Mutating a nanobody against a Lactuca helical protein

The target is the bifunctional inhibitor/plant lipid transfer protein/seed storage helical domain-containing protein from Lactuca.

Target sequence: MNVPYVYGIAMILFGTLLLVKTQGGITSLYCDIEKLIPCLQYGDPAVRPPSRDSECCINIREQEPCLCMFWRDPEFQEEFDTPGALRVARFCRITLPNAAICG

Starting nanobody, numbered sequentially rather than by an antibody scheme: QVQLQESGGGLVQAGGSLRLSCAASGSVSRVNKRGWYRQAPGKQRELLASIGFQGKAKYADSVKDRFTISRDNAKNTVYLQINSLKPEDTAVYYCNSRPIFGTPGGEEYWGQGTQVTVSS

Backbone model:
Amino acid sequence: MNVPYVYGIAMILFGTLLLVKTQGGITSLYCDIEKLIPCLQYGDPAVRPPSRDSECCINIREQEPCLCMFWRDPEFQEEFDTPGALRVARFCRITLPNAAICG
Amino acid sequence: QVQLQESGGGLVQAGGSLRLSCAASGSVSRVNKRGWYRQAPGKQRELLASIGFQGKAKYADSVKDRFTISRDNAKNTVYLQINSLKPEDTAVYYCNSRPIFGTPGGEEYWGQGTQVTVSS
Repeated sequence: MNVPYVYGIAMILFGTLLLVKTQGGITSLYCDIEKLIPCLQYGDPAVRPPSRDSECCINIREQEPCLCMFWRDPEFQEEFDTPGALRVARFCRITLPNAAICG
Repeated sequence: QVQLQESGGGLVQAGGSLRLSCAASGSVSRVNKRGWYRQAPGKQRELLASIGFQGKAKYADSVKDRFTISRDNAKNTVYLQINSLKPEDTAVYYCNSRPIFGTPGGEEYWGQGTQVTVSS
């Protein structure tokens, strides 16, 4: 709750749906790069692709609005922009960040 | 109070080896980049090695043939194996934890240091 707090508090109060968990429609005001750790295993092509209900997919869909913010950091790209990112995007149905989308 | 704890230092003969450990408390993010530094009296602290969450290591040229950094993500602990020790390696060895962008509560932490003394 430490973002532009007057506006953020009002958004939370009027946006109670932001905290409502839904099946695959998770909305988060909180960006947390650690949520992406379960997805790193899919960089190995021998590992089976993630299912849509896997921890990886649940977490990355929740974090999808944050991906551009993470992507701007070269250290994020070093750790998380792996060959498996396309597999994760396809099977979890998310859009990967790139220059056209994130600017 | 203590976010990073070094251990494994001590007195060792030249040519010997030590394995340093740096355990992080649960409040230290596991995706942080971890590093080992040393500081001899009257000198600047120098970076020896760093390691990312997925284990990609980088080394200072001066030590890359003798030192090996590794990490155990389950224990949030990093290690520095230091081999073929020379009297010039005598220093206080520090570990650190540095956030990457996007890490919540992104603070850099330093351990209190462990003394390594190499006798001739």

Every structure and effect described here comes from a computed prediction of the interface, not from measurement.

Mutant 1. Q: The starting nanobody, our baseline, has no reliable pose, so its contacts are unknown. Are its mutations Q54L in CDR2 and I100L in CDR3 a good or bad idea? A: Neither, really. Predicted binding holds steady, and the baseline stays. Neither leucine can be assigned a target partner.

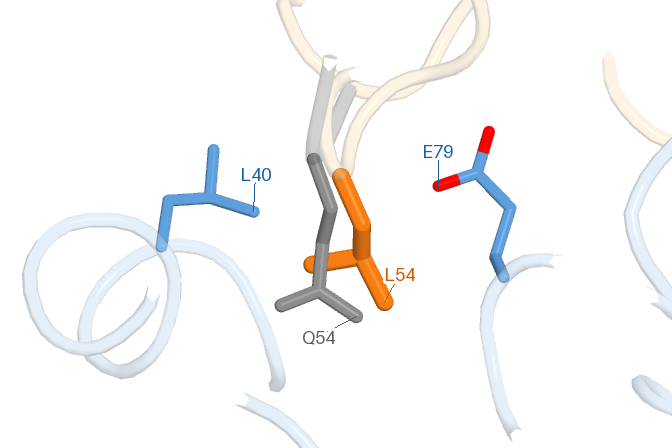
Q54L near target L40 and E79, with the old side chain overlaid in gray, the new one in orange and target residues in blue. In every panel, a dashed line is a polar contact in that particular model; only those that persist from model to model count as bonds in the text.

Mutant 2. Q: Should K33R in CDR1 with R98N in CDR3, replacing residues with no known partners, count as a gain? A: No, the pair loses predicted binding. The pose remains uncertain, and the two effects cannot be separated.

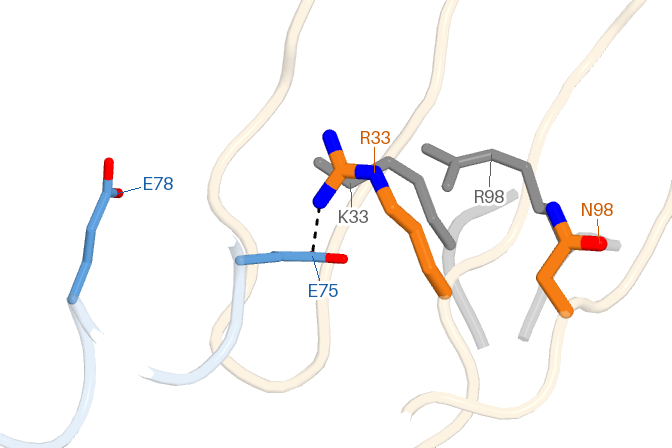
K33R and R98N, with target E75 and E78.

Mutant 3. Q: Would R98Q alone fare better or worse than the baseline? A: Worse, by prediction. No dependable contacts emerge, but arginine's charge or reach may matter here.

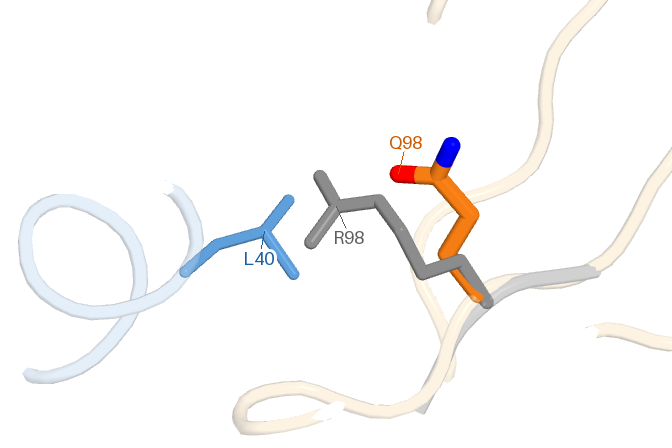
R98Q in overlay, with target L40.

Mutant 4. Q: How would you rate G52P in CDR2 with F101P in CDR3, both at unplaced positions? A: Most likely harmful to predicted binding. The pose is still unresolved; either proline might restrict its loop unfavorably.

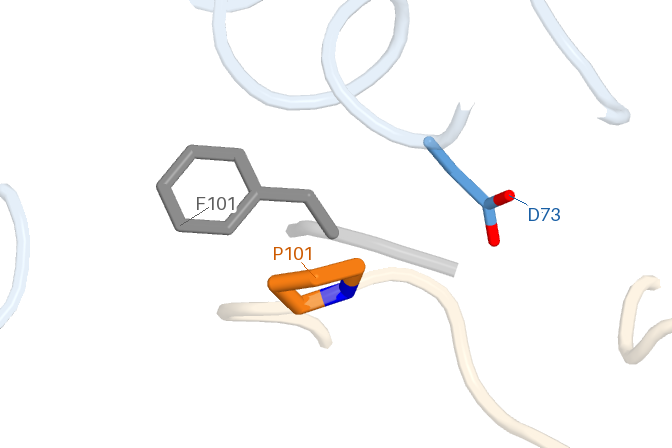
F101P in overlay, with target D73.

Mutant 5. Q: What happens if G102Q gives a polar side chain to a CDR3 glycine of unknown role? A: Predicted binding stays put. No clear pose appears, and the mutation is not kept.

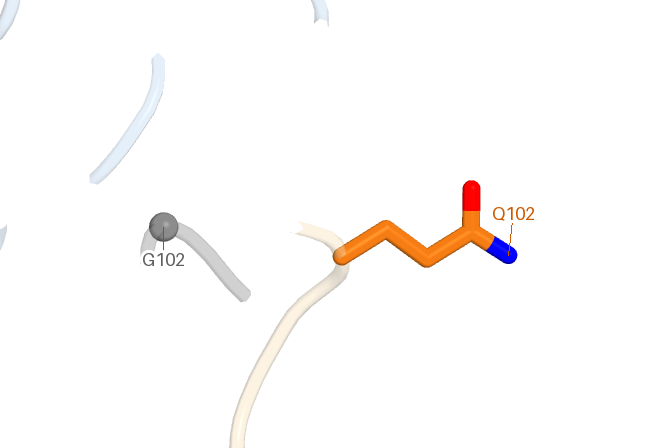
G102Q in overlay, with no target residue near enough to draw.

Mutant 6. Q: Is binding impaired by K33N, which removes a CDR1 charge with no established partner? A: Yes, in the prediction. Contacts remain unclear, though losing lysine's long, positive side chain is a plausible cause.

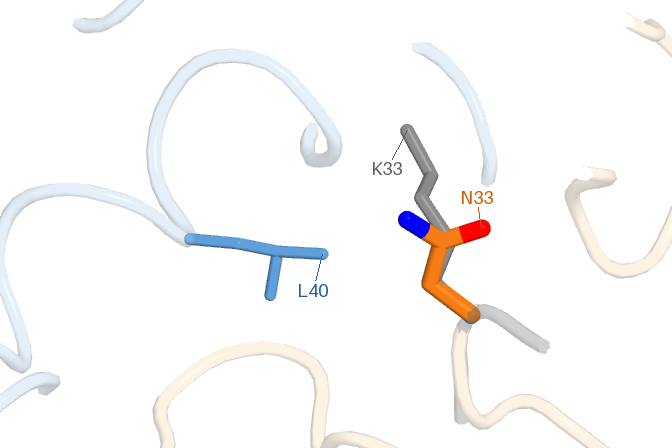
K33N in overlay, with target L40.

Mutant 7. Q: Q54R and T103R add positive charge at unplaced CDR2 and CDR3 positions: good idea or bad? A: Bad; computed binding drops. There is no trustworthy pose to explain why.

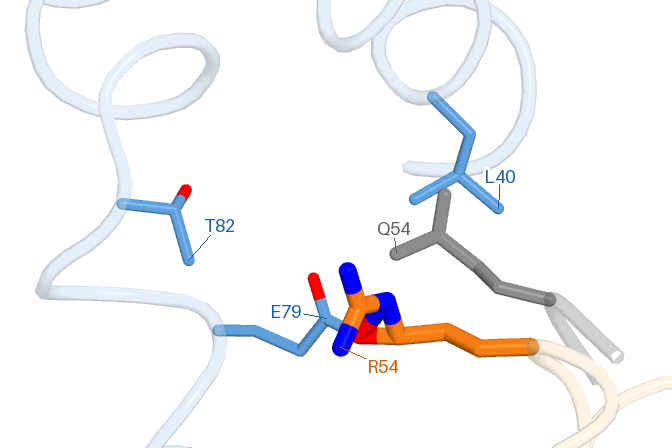
Q54R, with target L40, E79 and T82.

Mutant 8. Q: Is S29D, which puts an acid in place of a CDR1 serine of unknown contacts, a gain? A: No, it loses modelled binding. Repulsion from the target's acidic residues is conceivable, but the placement is too uncertain to tell.

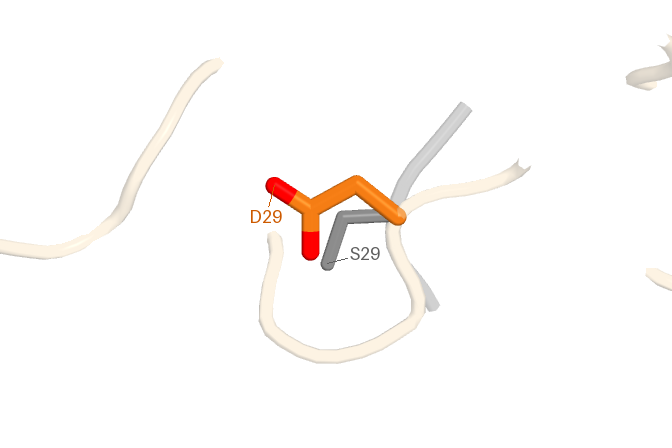
S29D in overlay, with no target residue near enough to draw.

Mutant 9. Q: Would K58L in CDR2 with P104W in CDR3, adding hydrophobic groups at unplaced positions, do better or worse? A: It is predicted to bind worse than the baseline. No reliable contacts account for this.

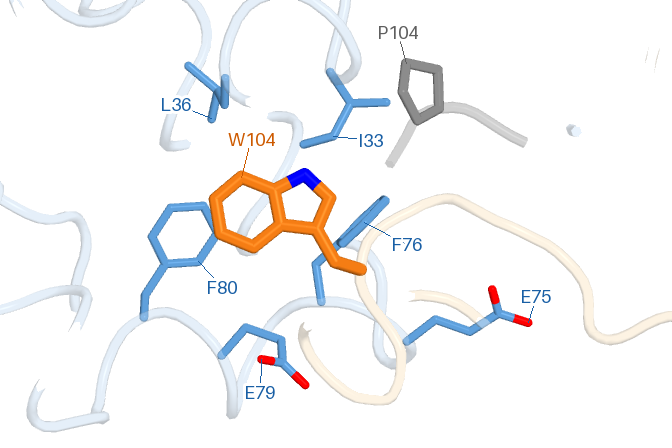
P104W in overlay, with target I33, L36, E75, F76, E79 and F80.

Mutant 10. Q: How would you rate G52E with I100M, again without known contacts to go on? A: Most likely harmful to computed binding. The pose stays unsettled. Both mutants that replace G52 lose ground, but neither changes it alone.

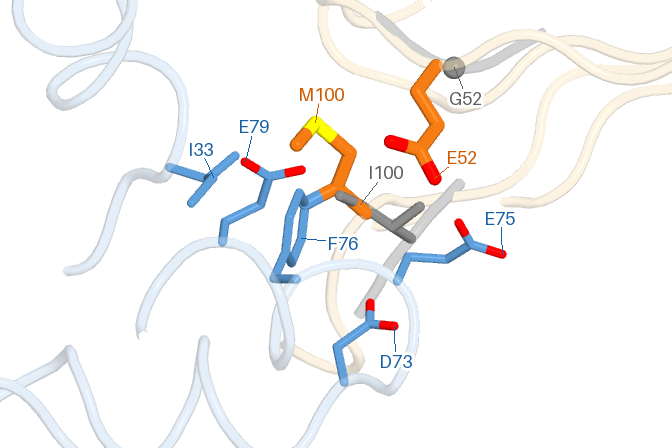
G52E and I100M, with target I33, D73, E75, F76 and E79.

Mutant 11. Q: The baseline is still the starting nanobody. What happens if F101G removes a CDR3 ring with no known partner? A: Predicted binding increases greatly, and this becomes the baseline. A clear pose appears, with a backbone hydrogen bond from G101 to target D73. Losing the ring, or gaining glycine's flexibility, probably lets the loop approach that acid.

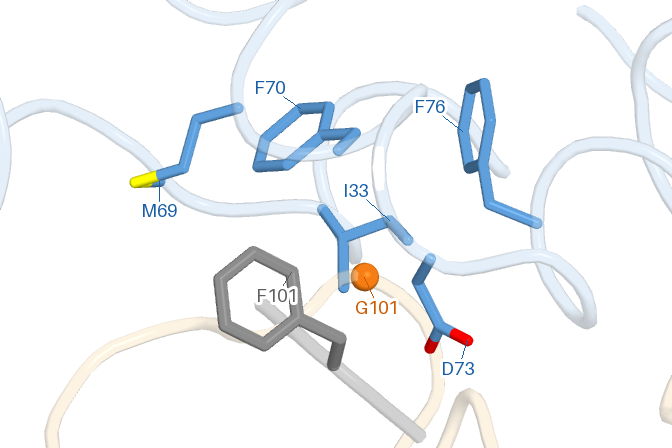
F101G, with target I33, M69, F70, D73 and F76.

Mutant 12. Q: In CDR1, R30 rests against target E34, making a salt bridge and a backbone hydrogen bond, while V31 nestles among target I33, E34, I37 and F80. Is binding impaired by R30N with V31F? A: Yes, predicted binding is severely impaired, and the baseline stays. The pose becomes uncertain again. Asparagine cannot keep the salt bridge and phenylalanine may crowd valine's site, so either could be responsible.

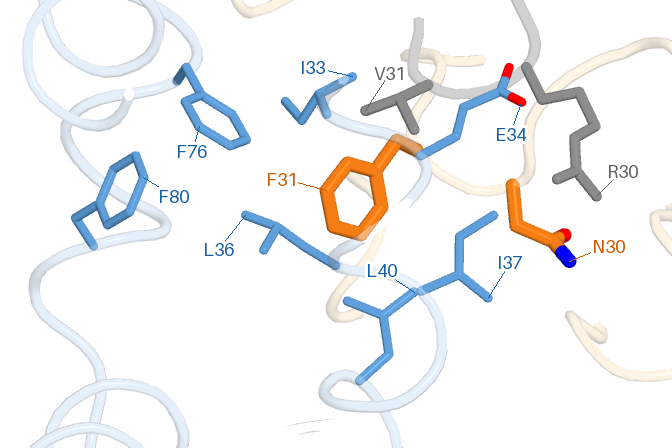
R30N and V31F, with target I33, E34, L36, I37, L40, F76 and F80.

Mutant 13. Q: Binder S29 only grazes target E34, and G102 brushes target M69 and D73. S29I with G102I: good idea or bad? A: Good; predicted affinity rises, and both join the baseline. I29 still only grazes E34 and I102 just reaches D73, while binder Q54 gains a hydrogen bond to target E79. The isoleucines' own contacts explain little, so the benefit may be indirect.

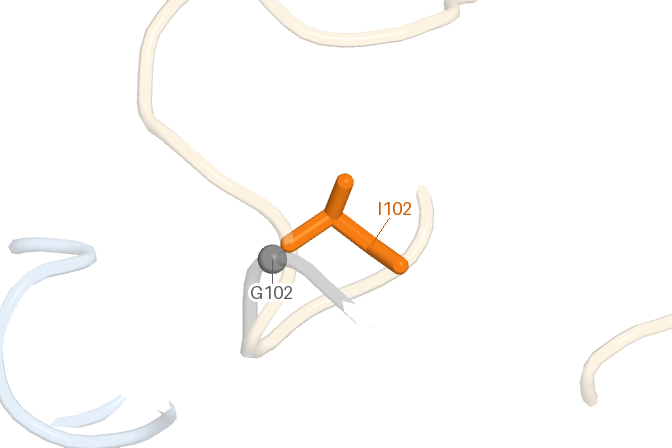
G102I, with no target residue near enough to draw.

Mutant 14. Q: In CDR3, neither T103 nor G106 touches the target consistently. Should T103L with G106E count as a gain? A: Yes, it gains predicted binding and becomes the baseline. L103 lies against target M69 and F70, and binder I102 now settles on target D73 with a backbone hydrogen bond. E106 finds no lasting partner. Leucine covering a hydrophobic patch is the likelier explanation, though neither mutation is tested alone.

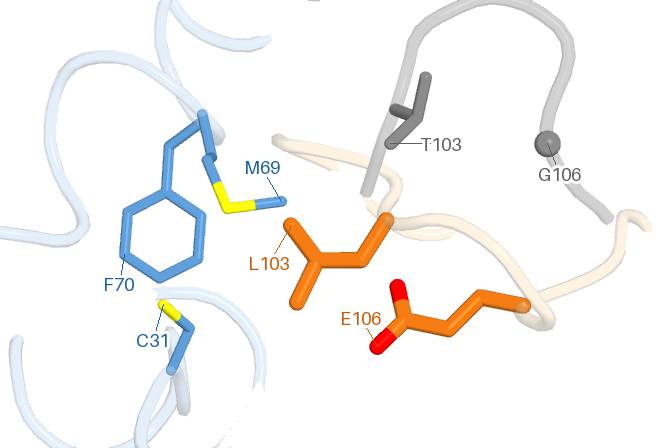
T103L and G106E in overlay, with target C31, M69 and F70.

Mutant 15. Q: K56 in CDR2 skims target E78, while binder I100 sits against target F76, E79 and F80. Would K56R with I100S do better or worse? A: It is predicted to bind far worse than the baseline, and no reliable pose remains. Small, polar serine probably cannot cover the aromatic patch, although K56R may contribute.

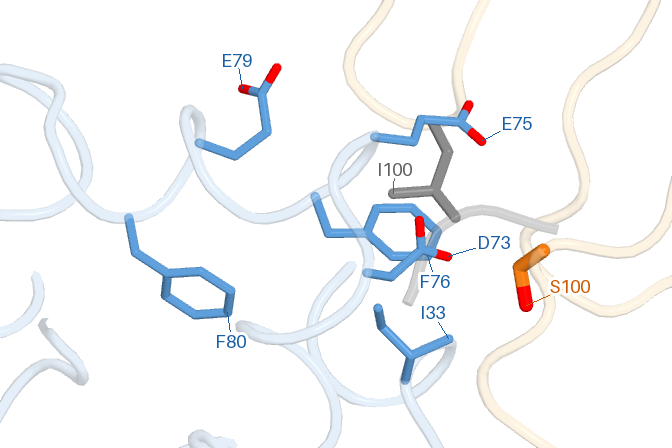
I100S, with target I33, D73, E75, F76, E79 and F80.

Mutant 16. Q: Binder I100 covers that same patch, and the G101 backbone bonds to target D73. How would you rate I100F with G101F? A: Most likely very harmful to predicted binding. F100 meets target E75, E79 and F80 but leaves F76. F101 loses the D73 bond and takes over target M69 and F70 from binder L103, while I102 stops packing against D73. The rings seem to rearrange the loop, gaining contacts at their neighbors' expense.

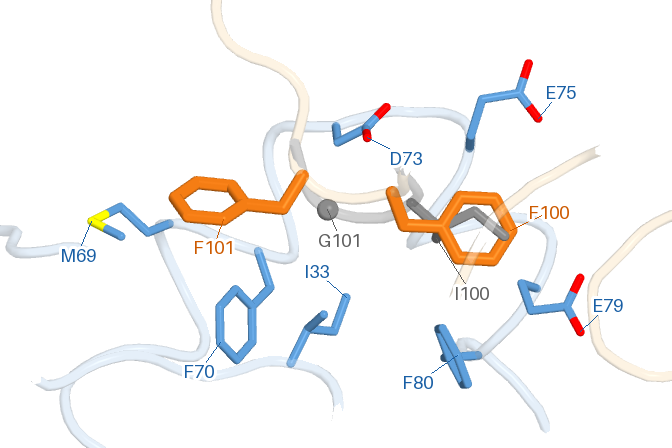
I100F and G101F, with target I33, M69, F70, D73, E75, E79 and F80.

Mutant 17. Q: Binder R98 forms a salt bridge with target D73, which I102 also holds through packing and a backbone hydrogen bond. Is binding impaired by R98H with I102N? A: Yes, modelled binding weakens. H98 has no stable contact. N102 turns to target M69, touching it and hydrogen bonding to its backbone, while binder L103 loses M69. A looser hold on D73 is the likely cost, consistent with the loss from R98Q.

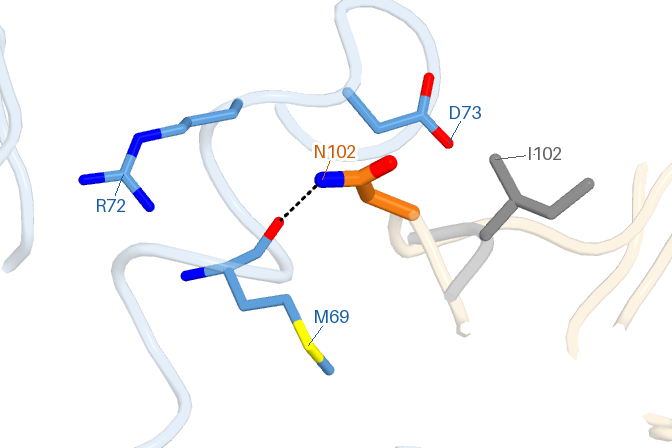
I102N, with target M69, R72 and D73.

The best design is mutant 14, carrying S29I, F101G, G102I, T103L and G106E. It has a confidently modelled interface and is predicted to bind far better than the start.

Final sequence: QVQLQESGGGLVQAGGSLRLSCAASGSVIRVNKRGWYRQAPGKQRELLASIGFQGKAKYADSVKDRFTISRDNAKNTVYLQINSLKPEDTAVYYCNSRPIGILPGEEEYWGQGTQVTVSS

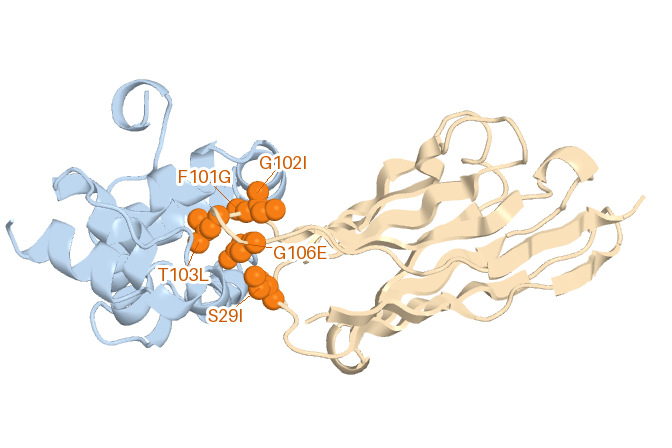
The final complex, with the target pale blue, the binder pale orange and side chains that differ from the start as orange spheres.

The predictions favor a binder that meets this target's acids with positive or polar groups. Binder R30, K33, K58 and R98 form salt bridges with target E34, E75, E78 and D73, respectively, and binder Q54 hydrogen bonds to target E79. Target D73 also takes backbone hydrogen bonds from binder positions 101 and 102, and glycine at 101 is the only improvement traced to a single mutation.

The target's hydrophobic patches appear to suit mostly medium-sized nonpolar side chains: binder V31 against target I33, I37 and F80, I100 against F76 and F80, and L103 against M69 and F70. Binder F53 adds cover on target I37 and L40, and P104 on M69.

The predictions argue against removing the positive charge at binder positions 33 or 98, or placing aspartate at 29. With less certainty, because those mutations come in pairs, they also disfavor losing R30, putting aromatic rings at 31, 100 or 101, and using a small polar residue at 100.